Reshaping an antibody Fv against HUB1

The starting design was an antibody Fv, a heavy-chain and a light-chain variable domain, that sat against a loop-rich face of the ubiquitin-like modifier HUB1.

Target sequence: MQLWIYKAAMIEIVCNDRLGKKVRVKCNPDDTIRDLKLLIAAQTGTKPEKIVLKKWYTVYKDHITLDDYEIHDGMNLEMYYQ

Starting design: VH: QVQLVQSGAEVKKPGSSVKVSCKASGGSISVHPVSWVRQAPGQGLEWMGWILPDDDKTNYAQKFQGRVIITADESSNTAYMELNSLKSEDTAVYYCAKLSTIPVRYGGEDYYTQGFIWGQGTMVTVSS VL: DIVLTQTPLSLPVSLGDQASISCRSSQSLDDSDDGNHLHWYLQKPGQSPKLLIYKASNRLSGVPDRFSGSGSGTDFTLKISRVEAEDLGVYFCSQTNEDPRLTFGAGTKLELK

Predicted complex (target, then binder):
Amino acid sequence: MQLWIYKAAMIEIVCNDRLGKKVRVKCNPDDTIRDLKLLIAAQTGTKPEKIVLKKWYTVYKDHITLDDYEIHDGMNLEMYYQ
Amino acid sequence: QVQLVQSGAEVKKPGSSVKVSCKASGGSISVHPVSWVRQAPGQGLEWMGWILPDDDKTNYAQKFQGRVIITADESSNTAYMELNSLKSEDTAVYYCAKLSTIPVRYGGEDYYTQGFIWGQGTMVTVSS
Amino acid sequence: DIVLTQTPLSLPVSLGDQASISCRSSQSLDDSDDGNHLHWYLQKPGQSPKLLIYKASNRLSGVPDRFSGSGSGTDFTLKISRVEAEDLGVYFCSQTNEDPRLTFGAGTKLELK
Repeated sequence: MQLWIYKAAMIEIVCNDRLGKKVRVKCNPDDTIRDLKLLIAAQTGTKPEKIVLKKWYTVYKDHITLDDYEIHDGMNLEMYYQ
Repeated sequence: QVQLVQSGAEVKKPGSSVKVSCKASGGSISVHPVSWVRQAPGQGLEWMGWILPDDDKTNYAQKFQGRVIITADESSNTAYMELNSLKSEDTAVYYCAKLSTIPVRYGGEDYYTQGFIWGQGTMVTVSS
Repeated sequence: DIVLTQTPLSLPVSLGDQASISCRSSQSLDDSDDGNHLHWYLQKPGQSPKLLIYKASNRLSGVPDRFSGSGSGTDFTLKISRVEAEDLGVYFCSQTNEDPRLTFGAGTKLELK
């Protein structure tokens, strides 16, 4: 079988702010949370260091990958600005 | 899907210690809480403590404070629970349970939530 | 600490019966932003607990629709519309409100009469 070097397919993450606005971001599962924040910042014009991402009682840390946090395609994350 | 595999059954003498391992696959041991829960024969579930390895945080139930040590090794993706000064009443099945992302069905649609995935359990018998 | 009180502790049934199990919490489990942090598990003999219902009323994928959860705040109910042999075992409620600590009700043993 001939395979390209094959990374996991891109996923789409939905980040919801407290006002109900949704930011949809295409990213790679091996991206870090910082990478995701950079993509959000590019779409919204905000500063990435101002973005806090959460799900339930997990506050996502910048250096950890989406895969390690088990963030999957189509998942909704909570987004806050500080 | 995340799976947790625990070390095998142990027979221990009173006064000794036991260290049970819990190896994760399909997800990181370090980034979500891992709890340890035991069940004595014919009894309910008793929470012992949790660890969040990425924060170097542990929290122990008061009953076990001073006797239990919960640790994790990120390189092997394994959590550990050590119970010291064993007594016959410590005879139980010991479970690890890791907070994980699980698929659920709501209103006819699939989405994700957080919930605990459990290891298979480790029987620890304390007898002379 | 949050205390969960289950009733009854033993529930003898015949196959095909309806079953109802109550769980009461010493503190509200309602997180106004995130729903009720009360979960239901089934433990069959010799097995680890398996999650059935999360956040009071949401069935995990693959859980039969004869299982339904309801309630809010401090009072929660698990119902089984028609008990089957595979449903026998011990049912636990558990909470995860504000803290990843797992606390459990004492369990309800669903068993044949």

Every structure and outcome described here came from computational prediction, and none was measured. Residues are numbered sequentially along each chain, not by an antibody numbering scheme.

The heavy chain did most of the touching. In CDR-H1, heavy-chain V31 and H32 lay against a patch formed by target T58, I64 and Y69, while heavy-chain D54 and D55 in CDR-H2 formed salt bridges with target K61. In CDR-H3, heavy-chain K98, S100 and T101 converged on target E70, and other residues of that loop met target W56, Y57, H72 and M75. The light chain also touched target W56 and Y57, and placed its D34 near the like charge of target E78. Each variant was built on the best design so far, called the working design, and compared with it.

1. The binder was modified through heavy-chain S28G and D54P, and its predicted affinity fell. Heavy-chain S28 had only grazed target D68 and E70, whereas heavy-chain D54 had paired with target K61. The variant could not be placed reliably, so there were no new contacts to read. Glycine loosens a backbone and proline restricts it, so either swap may have disturbed its loop. Neither was kept.

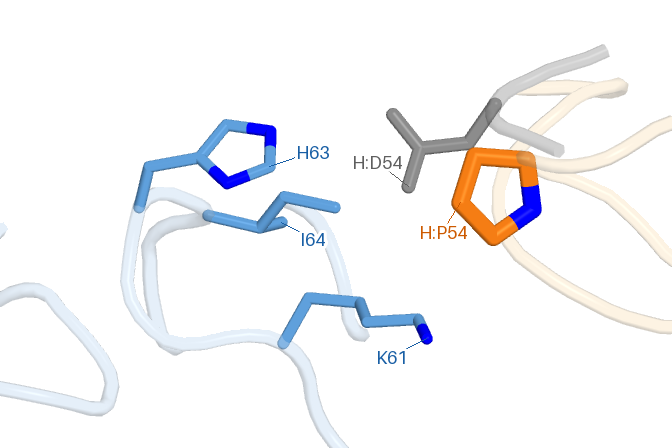
Heavy-chain D54P is shown near target K61, H63 and I64, with the old side chain gray, the new one orange and the target's residues blue. Only one of the repeated predictions is pictured each time, with dashes for its possible hydrogen bonds; only those that persist from model to model count as bonds in the text.

2. With heavy-chain H32L and D54L, the binder was predicted to rank above the working design. Heavy-chain L32 preserved the histidine's packing against target T58 and Y69 and also reached target E70. Heavy-chain L54 gave up the salt bridge and lay against target K61 and I64 instead. Lysine has a long hydrocarbon stem, so this patch plausibly suited nonpolar side chains, although the credit could not be divided between the swaps. Both were carried forward.

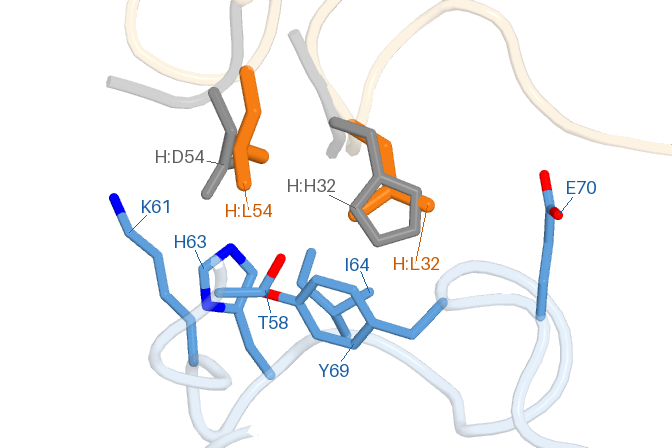
Heavy-chain H32L and D54L are shown with target T58, K61, I64, Y69 and E70.

3. The heavy-chain K98S and Y112H variant was predicted to bind far less tightly than the working design. Heavy-chain K98 had formed a salt bridge with target E70, and heavy-chain Y112 had rested on target H72. No trustworthy pose emerged. A short, neutral serine cannot replace lysine's charge, which offered a likely explanation, but the histidine may have contributed. Both swaps were dropped.

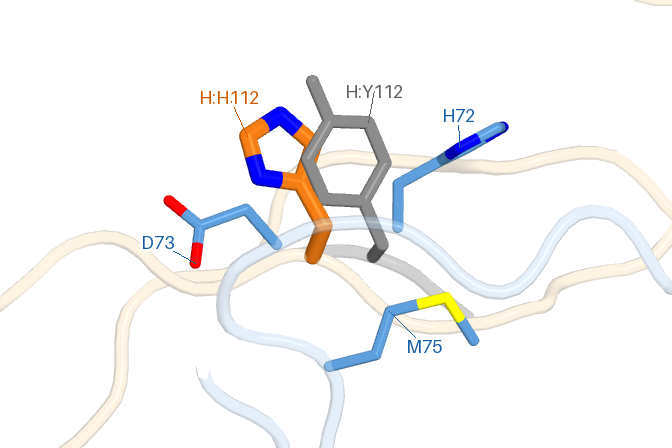
Heavy-chain Y112H is shown beside target H72, D73 and M75.

4. Set against the working design, the computed affinity of the heavy-chain L32R and Q114F variant came out behind. The arginine replaced leucine's packing with hydrogen bonds to target T58, Y60 and the backbone of Y69. The phenylalanine touched target K55 and W56 as glutamine had, while heavy-chain L54 lost contact with target I64. The new hydrogen bonds may not have repaid the cost of drawing a charged group out of water, though neither swap was tested alone. The pair was set aside.

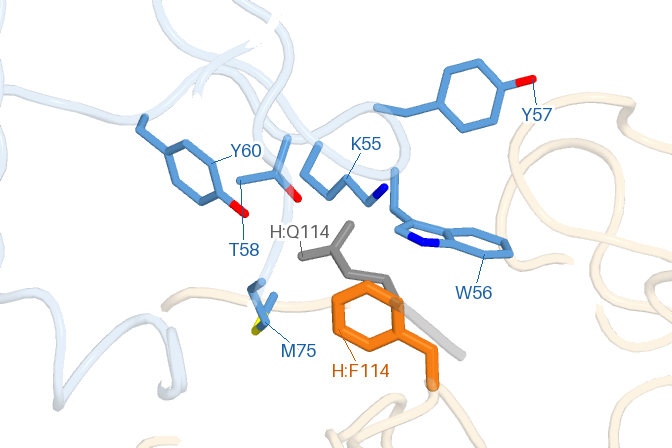
Heavy-chain Q114F is shown among target K55, W56, Y57 and T58.

5. The heavy-chain T101Y and Y112S variant was evaluated, and the predicted effect was detrimental. The backbone at heavy-chain position 101 still bonded to target E70, but threonine's hydrogen bond to that residue's backbone disappeared, along with its packing on target H72. Heavy-chain S112 only brushed target H72 and M75. Both swaps thus withdrew packing from the same target histidine, probably accounting for some of the loss, and neither was retained.

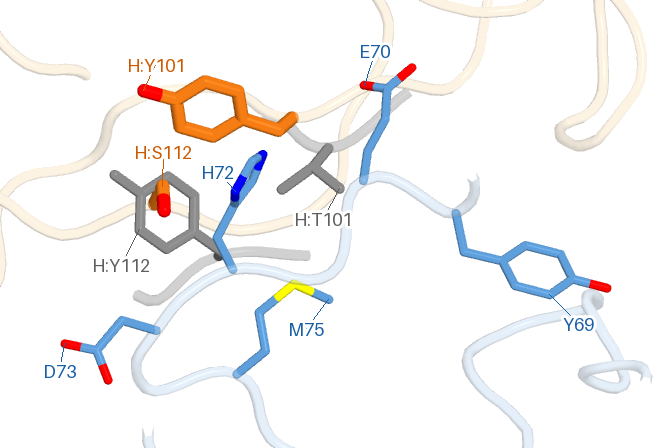
Heavy-chain T101Y and Y112S are shown with target E70, H72 and M75.

6. Heavy-chain G27Y and K98N were introduced, and predicted affinity fell steeply. Heavy-chain G27 had scarcely touched target E70, the salt-bridge partner of heavy-chain K98. As in variant 3, replacing this lysine coincided with a large loss and no dependable pose. That repetition suggested an anchoring role for the charge pair, although a bulky tyrosine in place of glycine could have caused trouble of its own. The working design stood.

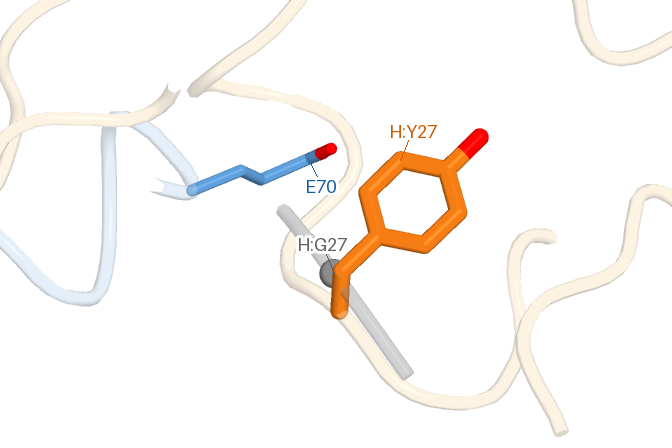
Heavy-chain G27Y is shown near target E70, with the variant laid onto the earlier design's pose.

7. With light-chain N97D and P100L, the binder ranked above the working design in the prediction. In CDR-L3, light-chain D97 just reached target Y57, where asparagine had made no lasting contact, and light-chain L100 packed against that ring as proline had. Light-chain H37 also gained packing and a hydrogen bond with target Y57. The light chain may have settled better around this tyrosine, through either swap or both. Both joined the working design.

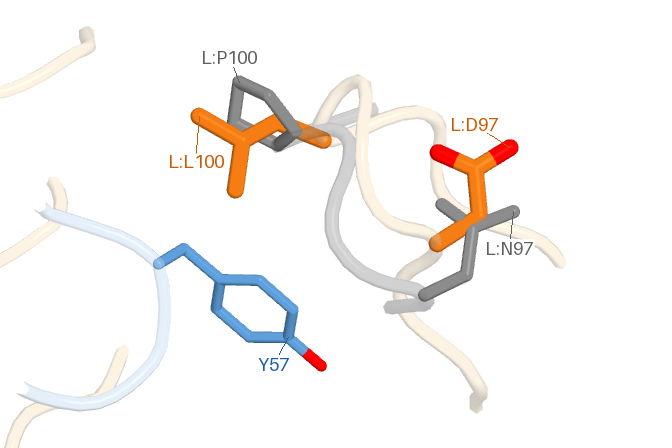
Light-chain P100L and N97D are shown beside target Y57.

8. The heavy-chain L54I and D55L variant was modelled as binding far less tightly than the working design. The isoleucine retained contact with target I64 but lost target K61. Heavy-chain L55 surrendered aspartate's salt bridge to that lysine and found no stable partner. Variant 2 had tolerated removing one aspartate while its neighbour remained; here neither position engaged target K61, a likely source of the damage. The swaps were discarded.

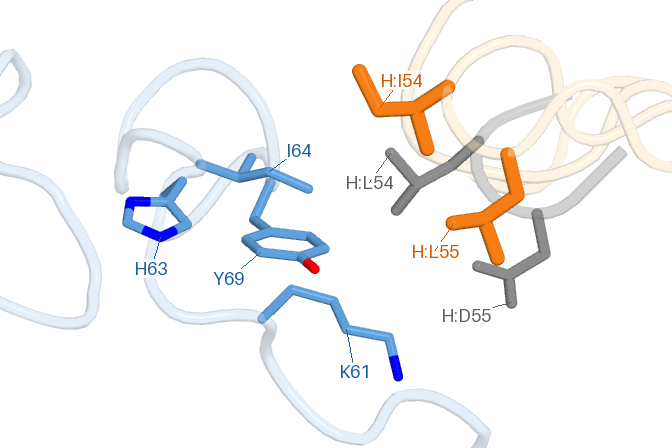
Heavy-chain L54I and D55L are shown with target K61, H63, I64 and Y69.

9. The predicted affinity of the heavy-chain Q114K and G115I variant came out far behind that of the working design. By now, heavy-chain Q114 packed against target K55 and W56 and hydrogen-bonded to target T58 and the backbone of Y57, while heavy-chain G115 skimmed target W56. The variant's placement was too uncertain to interpret. Repulsion from target K55, or crowding where glycine had been, could have been responsible. Neither swap survived.

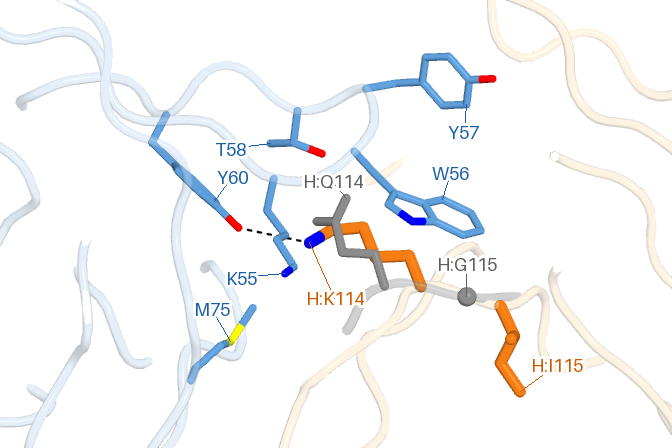
Heavy-chain Q114K and G115I are shown near target K55, W56, Y57 and T58.

10. For heavy-chain Q114W with light-chain D97L, the computed verdict was detrimental. Tryptophan kept the packing on target K55 and W56 and added target M75, but lacked glutamine's hydrogen bonds. Light-chain L97 bonded through its backbone to target Y57, while light-chain H37 lost its hold on that residue. Extra bulk apparently did not make up for the lost polar contacts, although the two swaps' effects were entangled. Both were left behind.

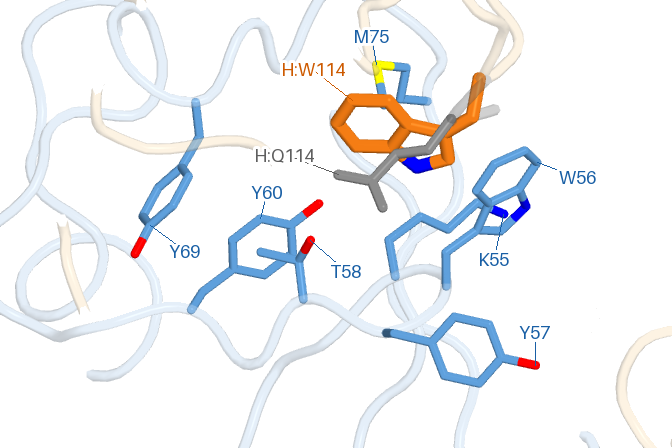
Heavy-chain Q114W is shown with target K55, W56, Y57, T58 and M75.

11. The binder was modified through heavy-chain T113E alone, and its predicted affinity rose. Threonine had hardly reached target K55, whereas the longer, negatively charged glutamate formed a salt bridge with it. Light-chain H37 lost its contacts with target Y57, so the new charge pair seemed to outweigh that cost. With only one swap, the gain could be assigned to it, and it was carried forward.

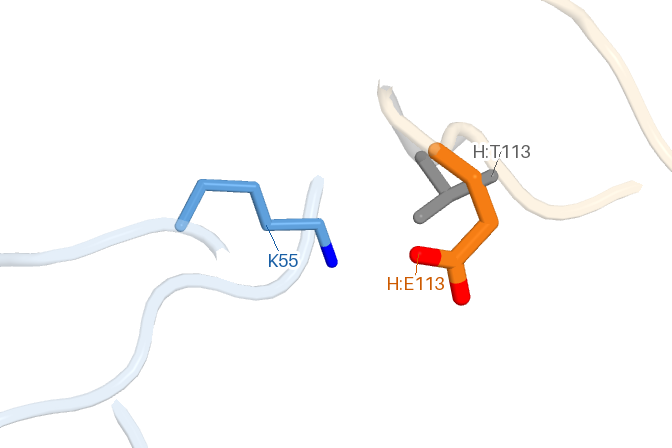
Heavy-chain T113E is shown beside target K55.

12. With light-chain D33E, the binder was expected to rank alongside the working design. Both acids formed a salt bridge from CDR-L1 to target R18, and heavy-chain T101 picked up packing on target E70. Lengthening a side chain that already reached its partner apparently offered little, and the aspartate stayed.

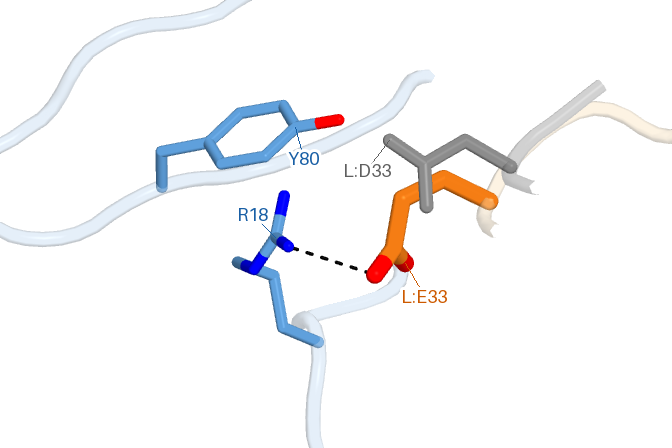
Light-chain D33E is shown near target R18 and Y80.

13. The variant carrying heavy-chain Y111Q and light-chain L60A was predicted to bind more tightly than the working design. In CDR-H3, glutamine made a hydrogen bond to target N76, which tyrosine had merely grazed. Light-chain position 60 had no persistent target contact before or after. Elsewhere, heavy-chain F116 gained packing on target W56 and light-chain H37 on target Y57, while heavy-chain L32 left target E70. Pairing two amides was the most direct explanation, but an indirect effect of the alanine remained possible. Both swaps were kept.

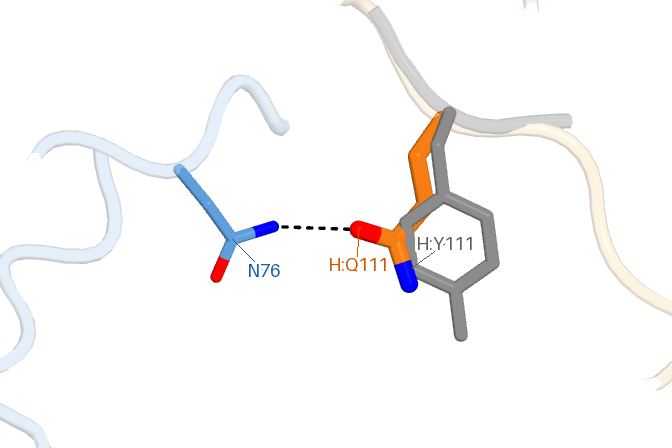
Heavy-chain Y111Q is shown beside target N76.

14. With heavy-chain L99N and light-chain T96Y, modelled affinity came out behind that of the working design. Heavy-chain L99 had packed against target W56, but asparagine made only glancing contact with target W56 and E70. The light-chain tyrosine maintained contact with target W56 and added Y57. Losing a nonpolar partner for the tryptophan may have cost more than the added ring supplied. Neither swap was adopted.

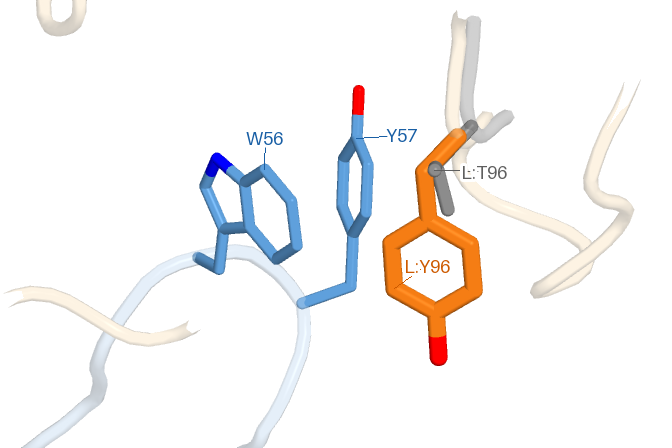
Light-chain T96Y is shown with target W56 and Y57.

15. The heavy-chain E113G variant was assessed, and the swap was predicted to be detrimental. Glycine abolished the salt bridge with target K55, leaving only faint contact with target K55 and W56. New packing by heavy-chain L32 and T101 on target E70 did not compensate. Together with variant 11, this supported the value of the charge pair from both directions, and glutamate remained.

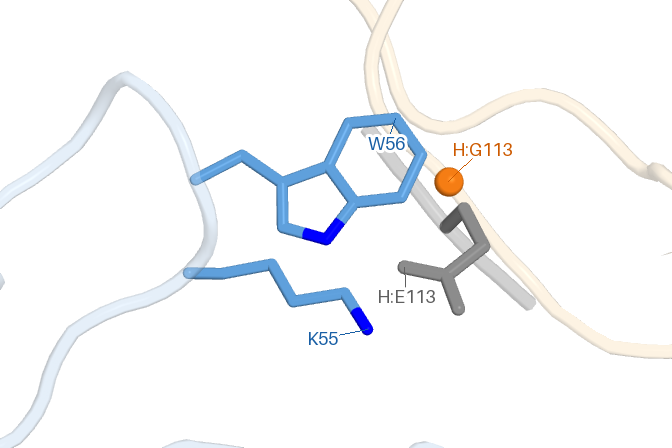
Heavy-chain E113G is shown near target K55 and W56.

16. The binder was altered through heavy-chain S100H, and its computed affinity fell. Histidine hydrogen-bonded to target E70 just as serine had, and heavy-chain L32 gained packing there, so the contacts did not explain the decline. The larger ring may have been harder to accommodate. Serine was retained.

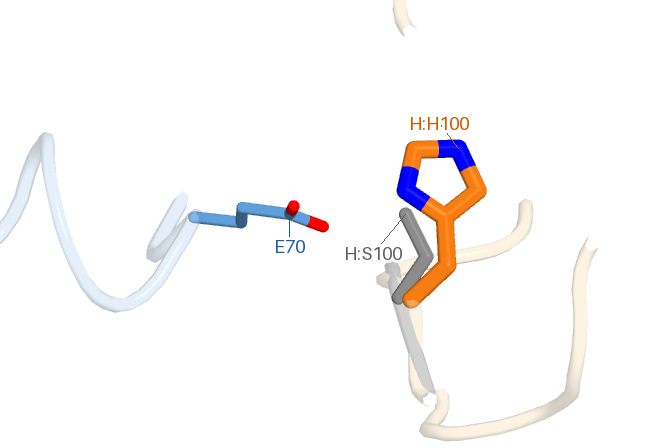
Heavy-chain S100H is shown beside target E70.

17. With heavy-chain V31F and L32K, the binder was predicted to rank below the working design. Phenylalanine touched the same target residues as valine: I64, D68 and Y69. Lysine exchanged leucine's packing on target T58 and Y69 for a hydrogen bond to the latter's backbone and contact with target E70. This echoed the arginine of variant 4 and suggested that the site preferred nonpolar packing to a long, positive side chain. Both swaps were dropped.

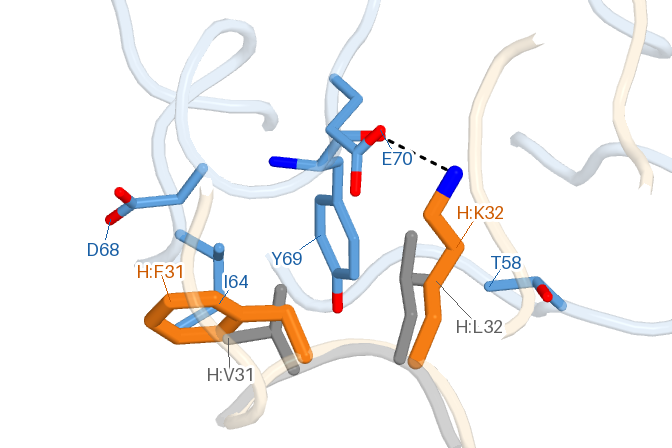
Heavy-chain V31F and L32K are shown with target T58, I64, D68, Y69 and E70.

18. The heavy-chain V31W and Q114V variant was expected to bind far less tightly than the working design. Tryptophan found no partners beyond target I64, D68 and Y69. Heavy-chain V114 still lay against target K55 and W56 but could not supply glutamine's hydrogen bond to target T58. That loss and possible crowding by tryptophan may have combined, although the contacts only partly explained so large a drop. Neither swap was kept.

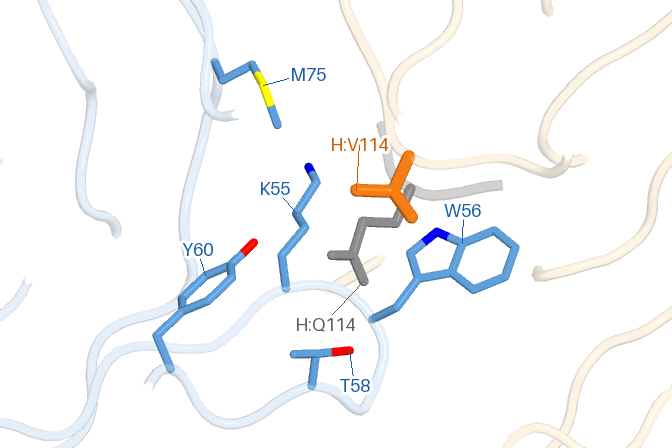
Heavy-chain Q114V is shown among target K55, W56, T58, Y60 and M75.

The best design overall was variant 13, which carried heavy-chain H32L, D54L, Y111Q and T113E with light-chain L60A, N97D and P100L. It was predicted to rank far above the starting design, and its interface was modelled with confidence.

Final design: VH: QVQLVQSGAEVKKPGSSVKVSCKASGGSISVLPVSWVRQAPGQGLEWMGWILPLDDKTNYAQKFQGRVIITADESSNTAYMELNSLKSEDTAVYYCAKLSTIPVRYGGEDQYEQGFIWGQGTMVTVSS VL: DIVLTQTPLSLPVSLGDQASISCRSSQSLDDSDDGNHLHWYLQKPGQSPKLLIYKASNRASGVPDRFSGSGSGTDFTLKISRVEAEDLGVYFCSQTDEDLRLTFGAGTKLELK

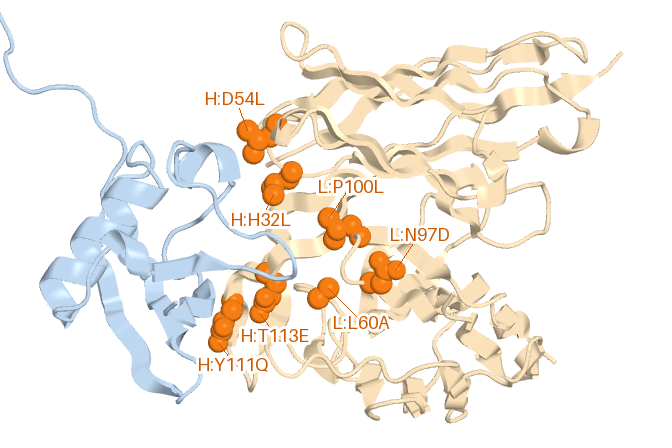
The final complex is shown with the target pale blue, the binder pale orange and the side chains that differ from the start as orange spheres.

Against this face of HUB1, the predictions favored matched charges: heavy-chain K98 facing target E70, heavy-chain D55 facing target K61, and heavy-chain E113 facing target K55. The last had the cleanest support, because single swaps tested it. Either acid served at light-chain position 33, opposite target R18. They also favored neutral hydrogen-bonding side chains, with small heavy-chain S100 and T101 at target E70, heavy-chain Q111 at target N76, and heavy-chain Q114 at target T58.

Around these polar contacts, the favored packing came from moderately sized nonpolar residues at heavy-chain positions 31, 32 and 54, covering target T58, I64 and Y69, and from aromatic heavy-chain Y112 on target H72 and M75. Heavy-chain L99 and F116 joined the light chain around target W56, while light-chain L100 lay against target Y57.

The predictions argued against removing the heavy chain's remaining salt bridges or putting histidine at its position 100. With less certainty, since these swaps came in pairs, they also disfavored large rings at heavy-chain position 31, positive charges at 32, proline at 54, and every replacement tried for the glutamine at 114.